Target, UPF0342 protein GM661_14025 from Halanaerobiaceae: MAVYDLSHRLAKMLKKSDEYKAYLEARKQVMTDEKTKEMLLDFKKEQYKLQAKQFSGQEIDEDDKKRLTNLQEIVNLNNVIKKYMEAEYRVTILLNDVQEILFGDLEIGLPQDEEKHPTD

Starting nanobody binder, numbered sequentially along the chain: QVQLQESGGGLVQAGGSLRLSCAASGTIFSIKFGGWYRQAPGKEREFVATIISPDSINYADSVKGRFTISRDNAKNTVYLQMNSLKPEDTAVYYCAVQLDLSLGKIYWGQGTQVTVSS

All structures and binding effects described here were computed, not measured.

## Mutant 1: T27H/G35Y

In the model, T27H/G35Y appeared to leave the binder far worse at binding the target. In the starting design's CDR1, Thr27 had hydrogen-bonded to target Gln99, and Gly35 had grazed target Phe55. The mutant could not be placed reliably, so its contacts were unknown. A tyrosine ring may have needed more room than the glycine site offered. The starting design remained the parent.

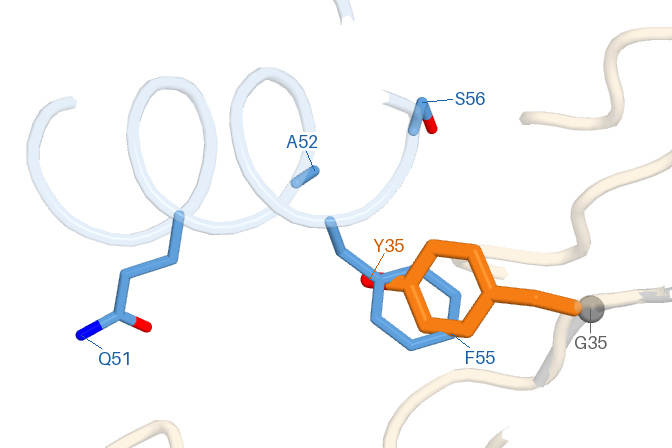
G35Y near target Gln51, Ala52, Phe55 and Ser56, overlaid on the parent's pose, with the old side chain gray, the new one orange and target residues blue. These views use one predicted model apiece and draw its polar contacts as dashes; the description keeps to bonds found in a majority of the models.

## Mutant 2: L101F/I106T

Under L101F/I106T, predicted binding was better. Both mutations lay in CDR3. Like the leucine, Phe101 rested on target Thr92 and made a backbone hydrogen bond to target Asn96, while Thr106 kept the isoleucine's contact with target Phe55. The unchanged partners did not explain the gain, though a ring might cover the helix surface more fully. This mutant became the parent.

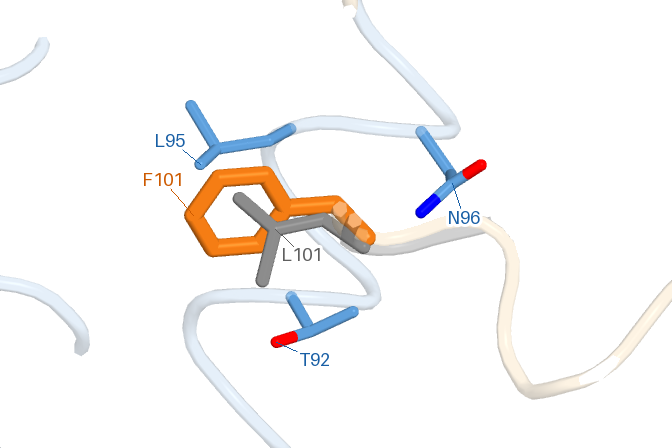
L101F beside target Thr92, Leu95 and Asn96.

## Mutant 3: I52L/T106I

Built from the new parent, I52L/T106I was modelled as the weaker binder. Leu52 in CDR2 still lay against target Tyr48 and Ala52, and the restored Ile106 still met target Phe55. However, binder Thr50 lost its packing and hydrogen bond with target Ser56. The different branching of leucine may have shifted CDR2, although the reversion could also have contributed. The parent was kept.

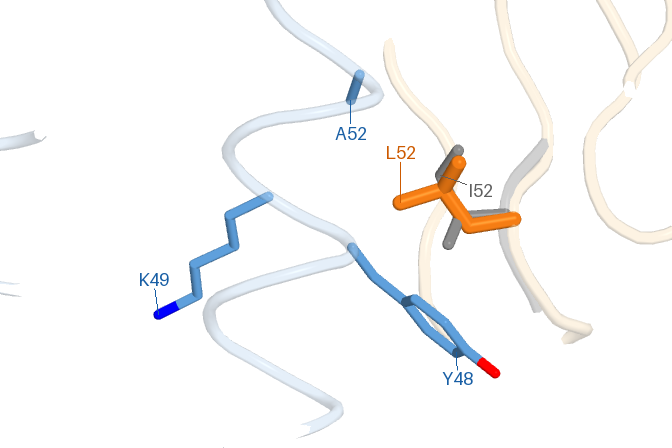
I52L beside target Tyr48, Lys49 and Ala52, with the parent overlaid on the mutant's pose.

## Mutant 4: I28V/F33M

Versus the parent, I28V/F33M was predicted to be the weaker binder. In CDR1, Val28 still touched target Phe103 but lost the isoleucine's packing and backbone hydrogen bond with target Gln99. Phe33 had spanned target Tyr48, Gln51, Ala52 and Phe55, whereas Met33 missed Tyr48. A flexible chain probably filled this aromatic-lined site less well than a flat ring. Neither mutation was kept.

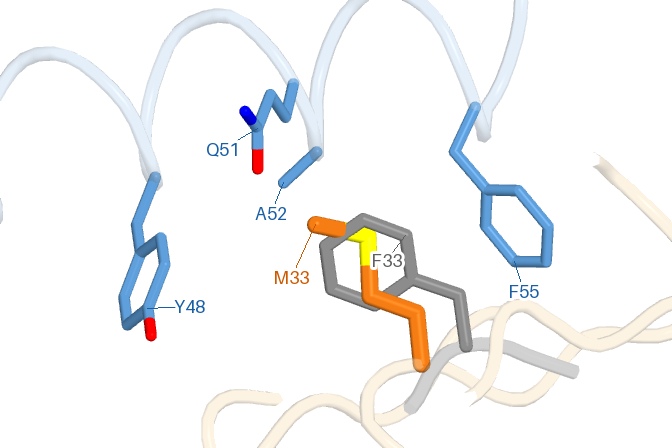
F33M among target Tyr48, Gln51, Ala52 and Phe55.

## Mutant 5: I28L/F29R

I28L/F29R was expected to bind more weakly than the parent. Leu28 retained target Phe103 and the backbone hydrogen bond to target Gln99, but no longer packed against that glutamine. Arg29 exchanged the phenylalanine's spread over target Leu95, Asn96 and Gln99 for a hydrogen bond to Asn96, and binder Phe101 lost its own backbone bond to that residue. The polar contact seemed a poor trade for the ring's coverage. The parent stood.

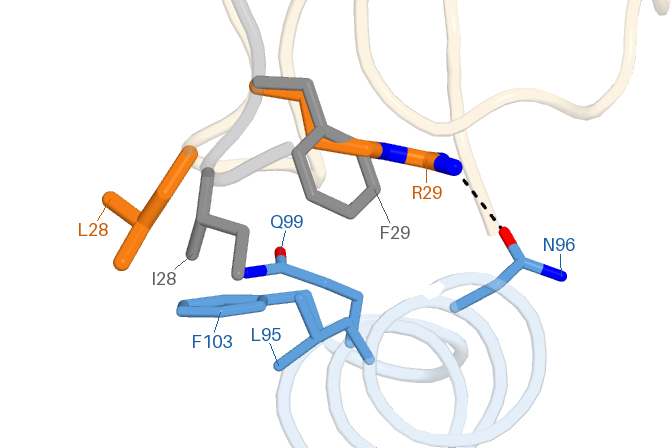
I28L/F29R beside target Leu95, Asn96, Gln99 and Phe103.

## Mutant 6: F29Y/F33V

In the model, F29Y/F33V appeared to make binding far worse, and no dependable pose emerged. Tyr29 added a hydroxyl to the ring that had covered target Leu95, Asn96 and Gln99. Val33 was probably too short to reach from target Tyr48 to Phe55 as phenylalanine had, but the two effects could not be separated. Both mutations were dropped.

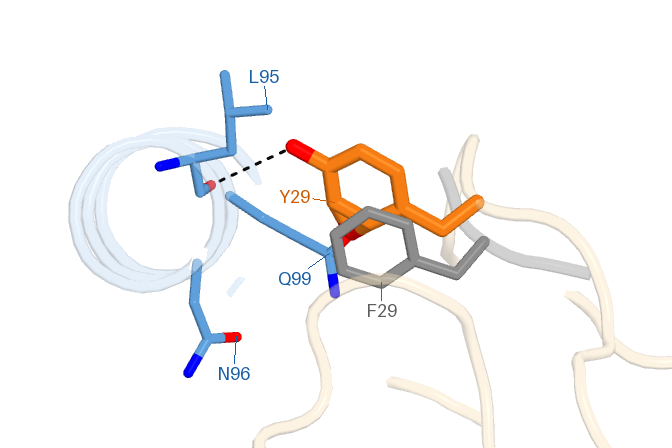
F29Y near target Leu95, Asn96 and Gln99.

## Mutant 7: T27L/F33L

With T27L/F33L, computed binding was far worse, and the binder's placement was again uncertain. Leu27 lacked the hydroxyl for threonine's hydrogen bond to target Gln99. Leu33 remained hydrophobic but offered no flat face to target Tyr48 and Phe55, suggesting that hydrophobicity alone might not suffice there. The parent was unchanged.

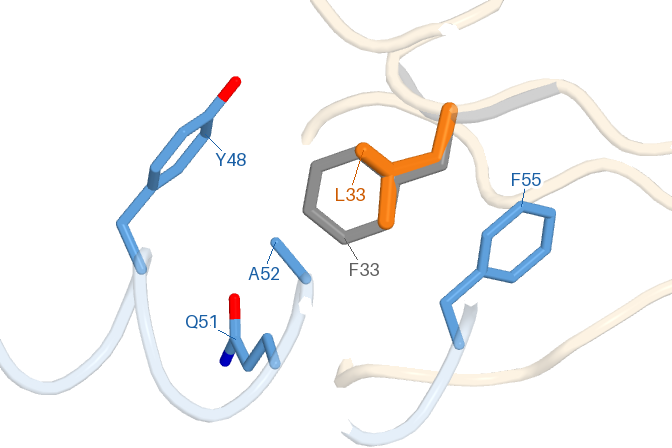
F33L near target Tyr48, Gln51, Ala52 and Phe55, overlaid on the parent's pose.

## Mutant 8: K32I/G34K

K32I/G34K, built from the same parent, was predicted to be a far weaker binder and gave no trustworthy complex. In CDR1, Lys32 had lain along target Tyr48 and hydrogen-bonded to target Gln51, a double role that isoleucine could not fill. Gly34 had only brushed target Phe55, and a long, charged lysine may have crowded that spot. Neither mutation was carried forward.

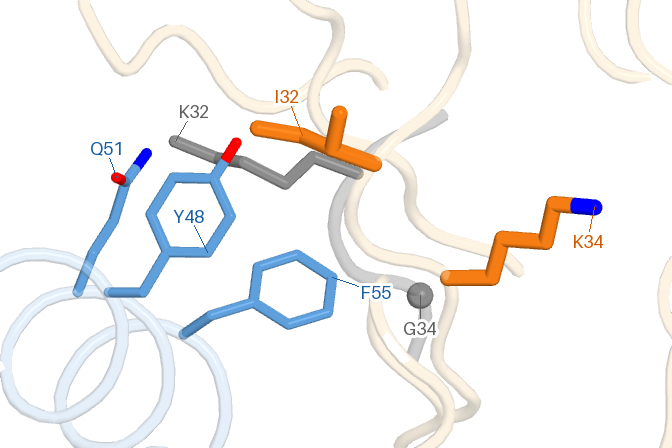
K32I/G34K near target Tyr48, Gln51 and Phe55.

## Mutant 9: F33S/F101N

Against the parent, F33S/F101N was probably a far weaker binder, as computed. Small polar side chains replaced both the ring between target Tyr48 and Phe55 and the ring on target Thr92. No reliable pose was found, plausibly because nonpolar surface had been removed from both patches at once. The parent was retained.

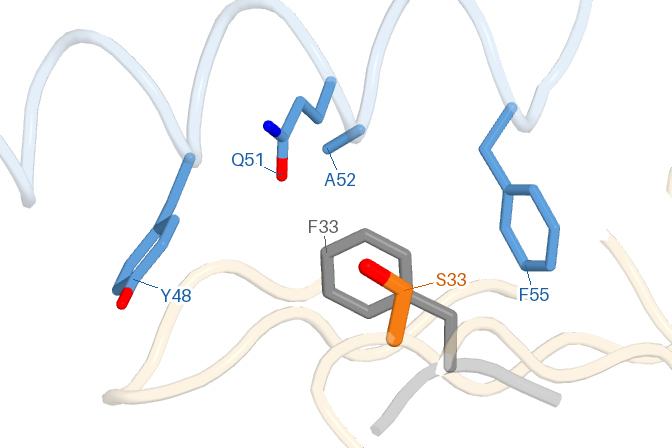
F33S near target Tyr48, Gln51, Ala52 and Phe55.

## Mutant 10: G35L/T50V

G35L/T50V was expected to bind less tightly than the parent. Leu35 packed against target Phe55, which glycine had hardly reached. Val50 in CDR2, however, touched target Ala52 instead of Phe55 and Ser56, and had no hydroxyl to bond with Ser56. In the binder framework, Tyr37 lost its hydrogen bond to the Phe55 backbone and Tyr94 left target Pro118. The added packing apparently did not repay these losses, and the mutant was set aside.

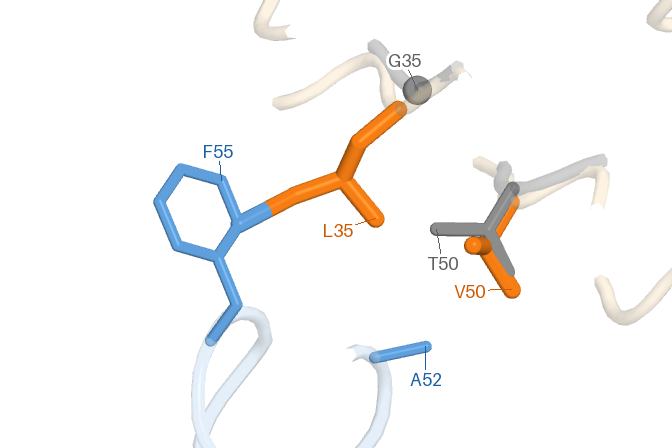
G35L/T50V beside target Ala52 and Phe55, with the parent overlaid on the mutant's pose.

## Mutant 11: G26L/Q98I

In the model, G26L/Q98I appeared to leave the binder better at binding the target. Gly26 in CDR1 had only skimmed target Gln99 and Phe103, whereas Leu26 reached Ile108 in a target loop. Ile98 in CDR3 kept the glutamine's contact with target Phe55, presenting a wholly nonpolar side chain to the ring. Binder Phe47 gained target Ser56, while binder Tyr94 lost target Pro118. Better hydrophobic matching at either mutated site could have helped. This mutant became the parent.

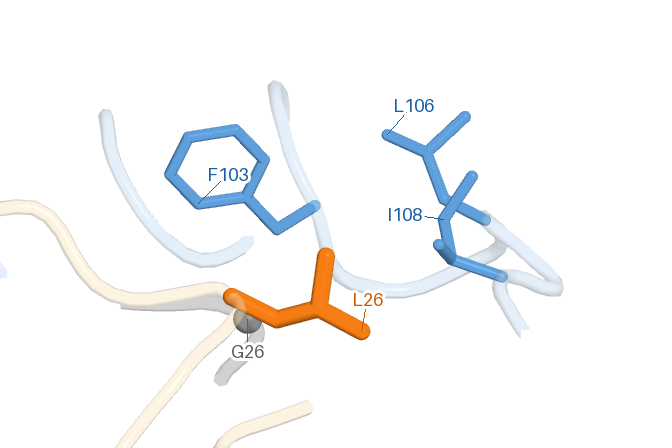
G26L beside target Phe103, Leu106 and Ile108.

## Mutant 12: L26G/K32L

Under L26G/K32L, predicted binding was far worse. The return to Gly26 gave up target Ile108. Leu32 still leaned on target Tyr48 but could not make lysine's hydrogen bond to target Gln51, and binder Ile52 lost its backbone bond to Tyr48. As with K32I, the result fitted a need for a polar tip at position 32, although neither replacement was tested alone. The parent stayed.

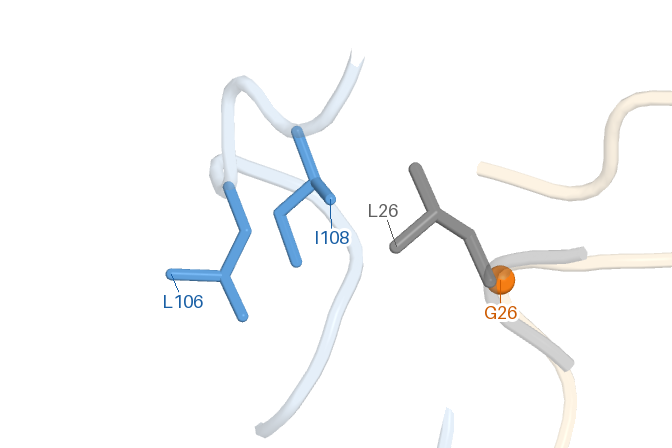
L26G beside target Leu106 and Ile108.

## Mutant 13: T27Y/T50L

Made from that parent, T27Y/T50L was modelled as a far weaker binder. Tyr27 packed on target Gln99 instead of hydrogen-bonding to it. Leu50 met target Ala52 and Phe55 but lost target Ser56. The binder shifted, with its Phe29 leaving target Asn96 and its Ile52 losing both packing and backbone bond to target Tyr48. Each threonine may have helped position the binder through a short polar link that larger residues could not reproduce. Both threonines were kept.

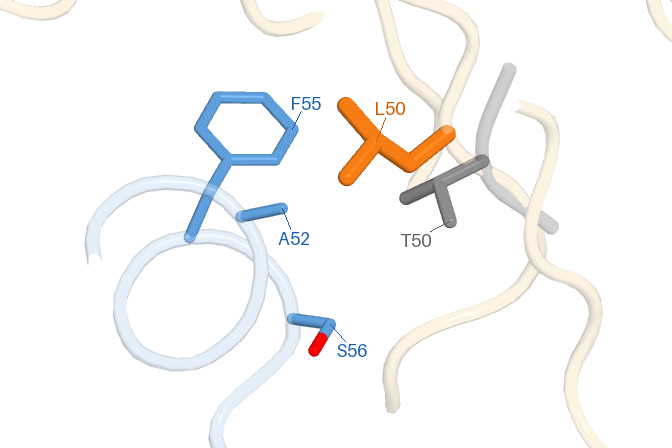
T50L beside target Ala52, Phe55 and Ser56.

## Mutant 14: F101W/S102G

Versus the parent, F101W/S102G was predicted to be the stronger binder. Trp101 preserved the contact with target Thr92 and the backbone bond to target Asn96, and its larger ring system also reached target Tyr23 and Val91. Gly102, like the serine, scarcely met Asn96. Binder Leu103 picked up packing on Asn96, and binder Tyr37 gained a hydrogen bond to the backbone of target Gly57. Wider coverage by tryptophan was a plausible cause, though glycine may have helped CDR3 settle. This mutant became the parent.

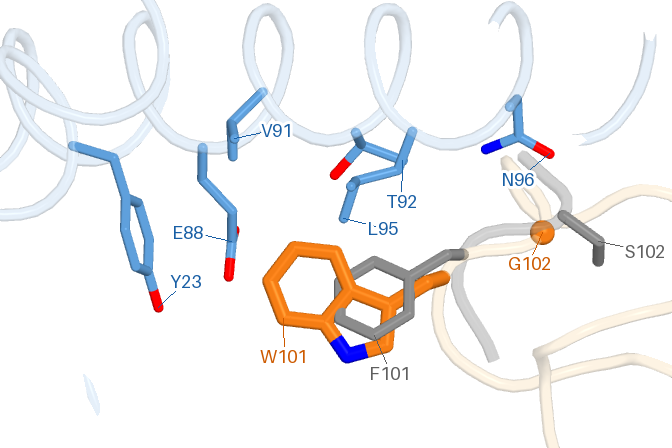
F101W/S102G beside target Tyr23, Glu88, Val91, Thr92, Leu95 and Asn96.

## Mutant 15: F29I/G104M

F29I/G104M was expected to bind far more weakly than the parent. Ile29 held only target Gln99, losing Leu95 and Asn96. Met104 in CDR3 packed on target Gln51, which glycine had just grazed, but binder Ile98 lost that residue and binder Trp101 lost target Tyr23 and Thr92. The methionine may have displaced the loop, or Trp101 may have needed the support of Phe29. The mutant was discarded.

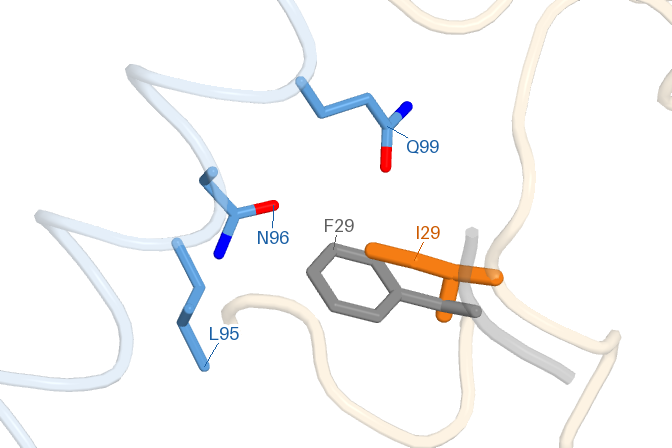
F29I beside target Leu95, Asn96 and Gln99.

## Mutant 16: L26G/F33Y

In the model, L26G/F33Y appeared to leave binding far worse. Gly26 again forfeited target Ile108. Tyr33 kept target Gln51, Ala52 and Phe55, but hydrogen-bonded to the backbone of target Tyr48 instead of packing on that residue. Binder Ile52 lost its packing and backbone bond with Tyr48, and binder Trp101 lost target Tyr23. The added hydroxyl may have disturbed a snug fit, though the reversion could have shared the cost. The parent was kept.

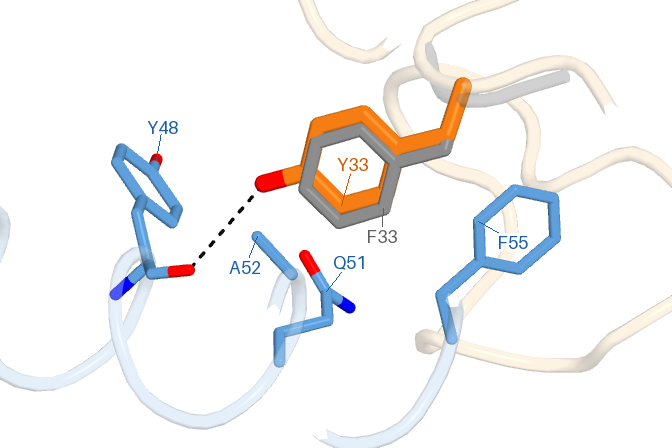
F33Y among target Tyr48, Gln51, Ala52 and Phe55.

## The final design

Mutant 14 was the best overall, carrying G26L/Q98I/F101W/S102G/I106T. It was predicted to bind far better than the starting design, with a confidently modelled interface.

Final sequence: QVQLQESGGGLVQAGGSLRLSCAASLTIFSIKFGGWYRQAPGKEREFVATIISPDSINYADSVKGRFTISRDNAKNTVYLQMNSLKPEDTAVYYCAVILDWGLGKTYWGQGTQVTVSS

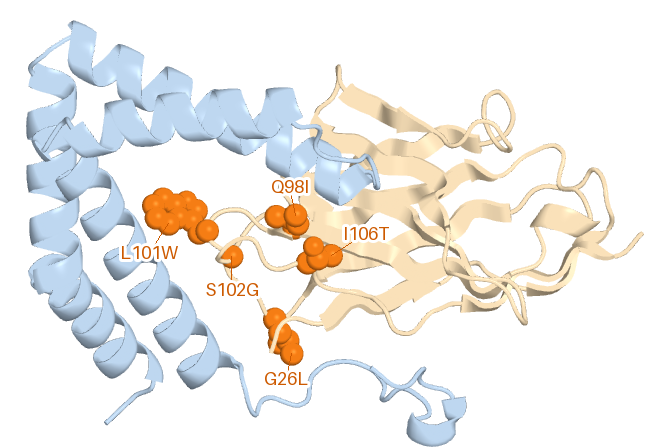
The final complex, with the target pale blue, the binder pale orange and side chains that differ from the start shown as orange spheres.

## What the target wanted

The predictions favored coverage of two helical patches, although paired mutations left each position's preference an inference. On the patch from target Tyr48 to Ser56, they favored phenylalanine at binder position 33, with nonpolar Ile52, Ala96 and Ile98 nearby. Polar links accompanied this packing: binder Lys32 to target Gln51, binder Thr50 and Asn58 to target Ser56, and binder Tyr37 to the backbone of target Phe55 and Gly57.

On the patch from target Tyr89 to Phe103, they favored aromatic binder residues, Phe29 and Trp101, flanked by hydrophobic Ile28 and Leu103. A small hydroxyl side chain at binder position 27 suited target Gln99, and leucine at 26 extended the interface to target Ile108.

The predictions argued against replacing binder Phe29 or Phe33, even with tyrosine, against hydrophobic substitutes for Thr27, Lys32 or Thr50, and against bulky residues at glycines 34, 35 and 104. A new contact was generally not favored when it came at the cost of neighboring packing or hydrogen bonds.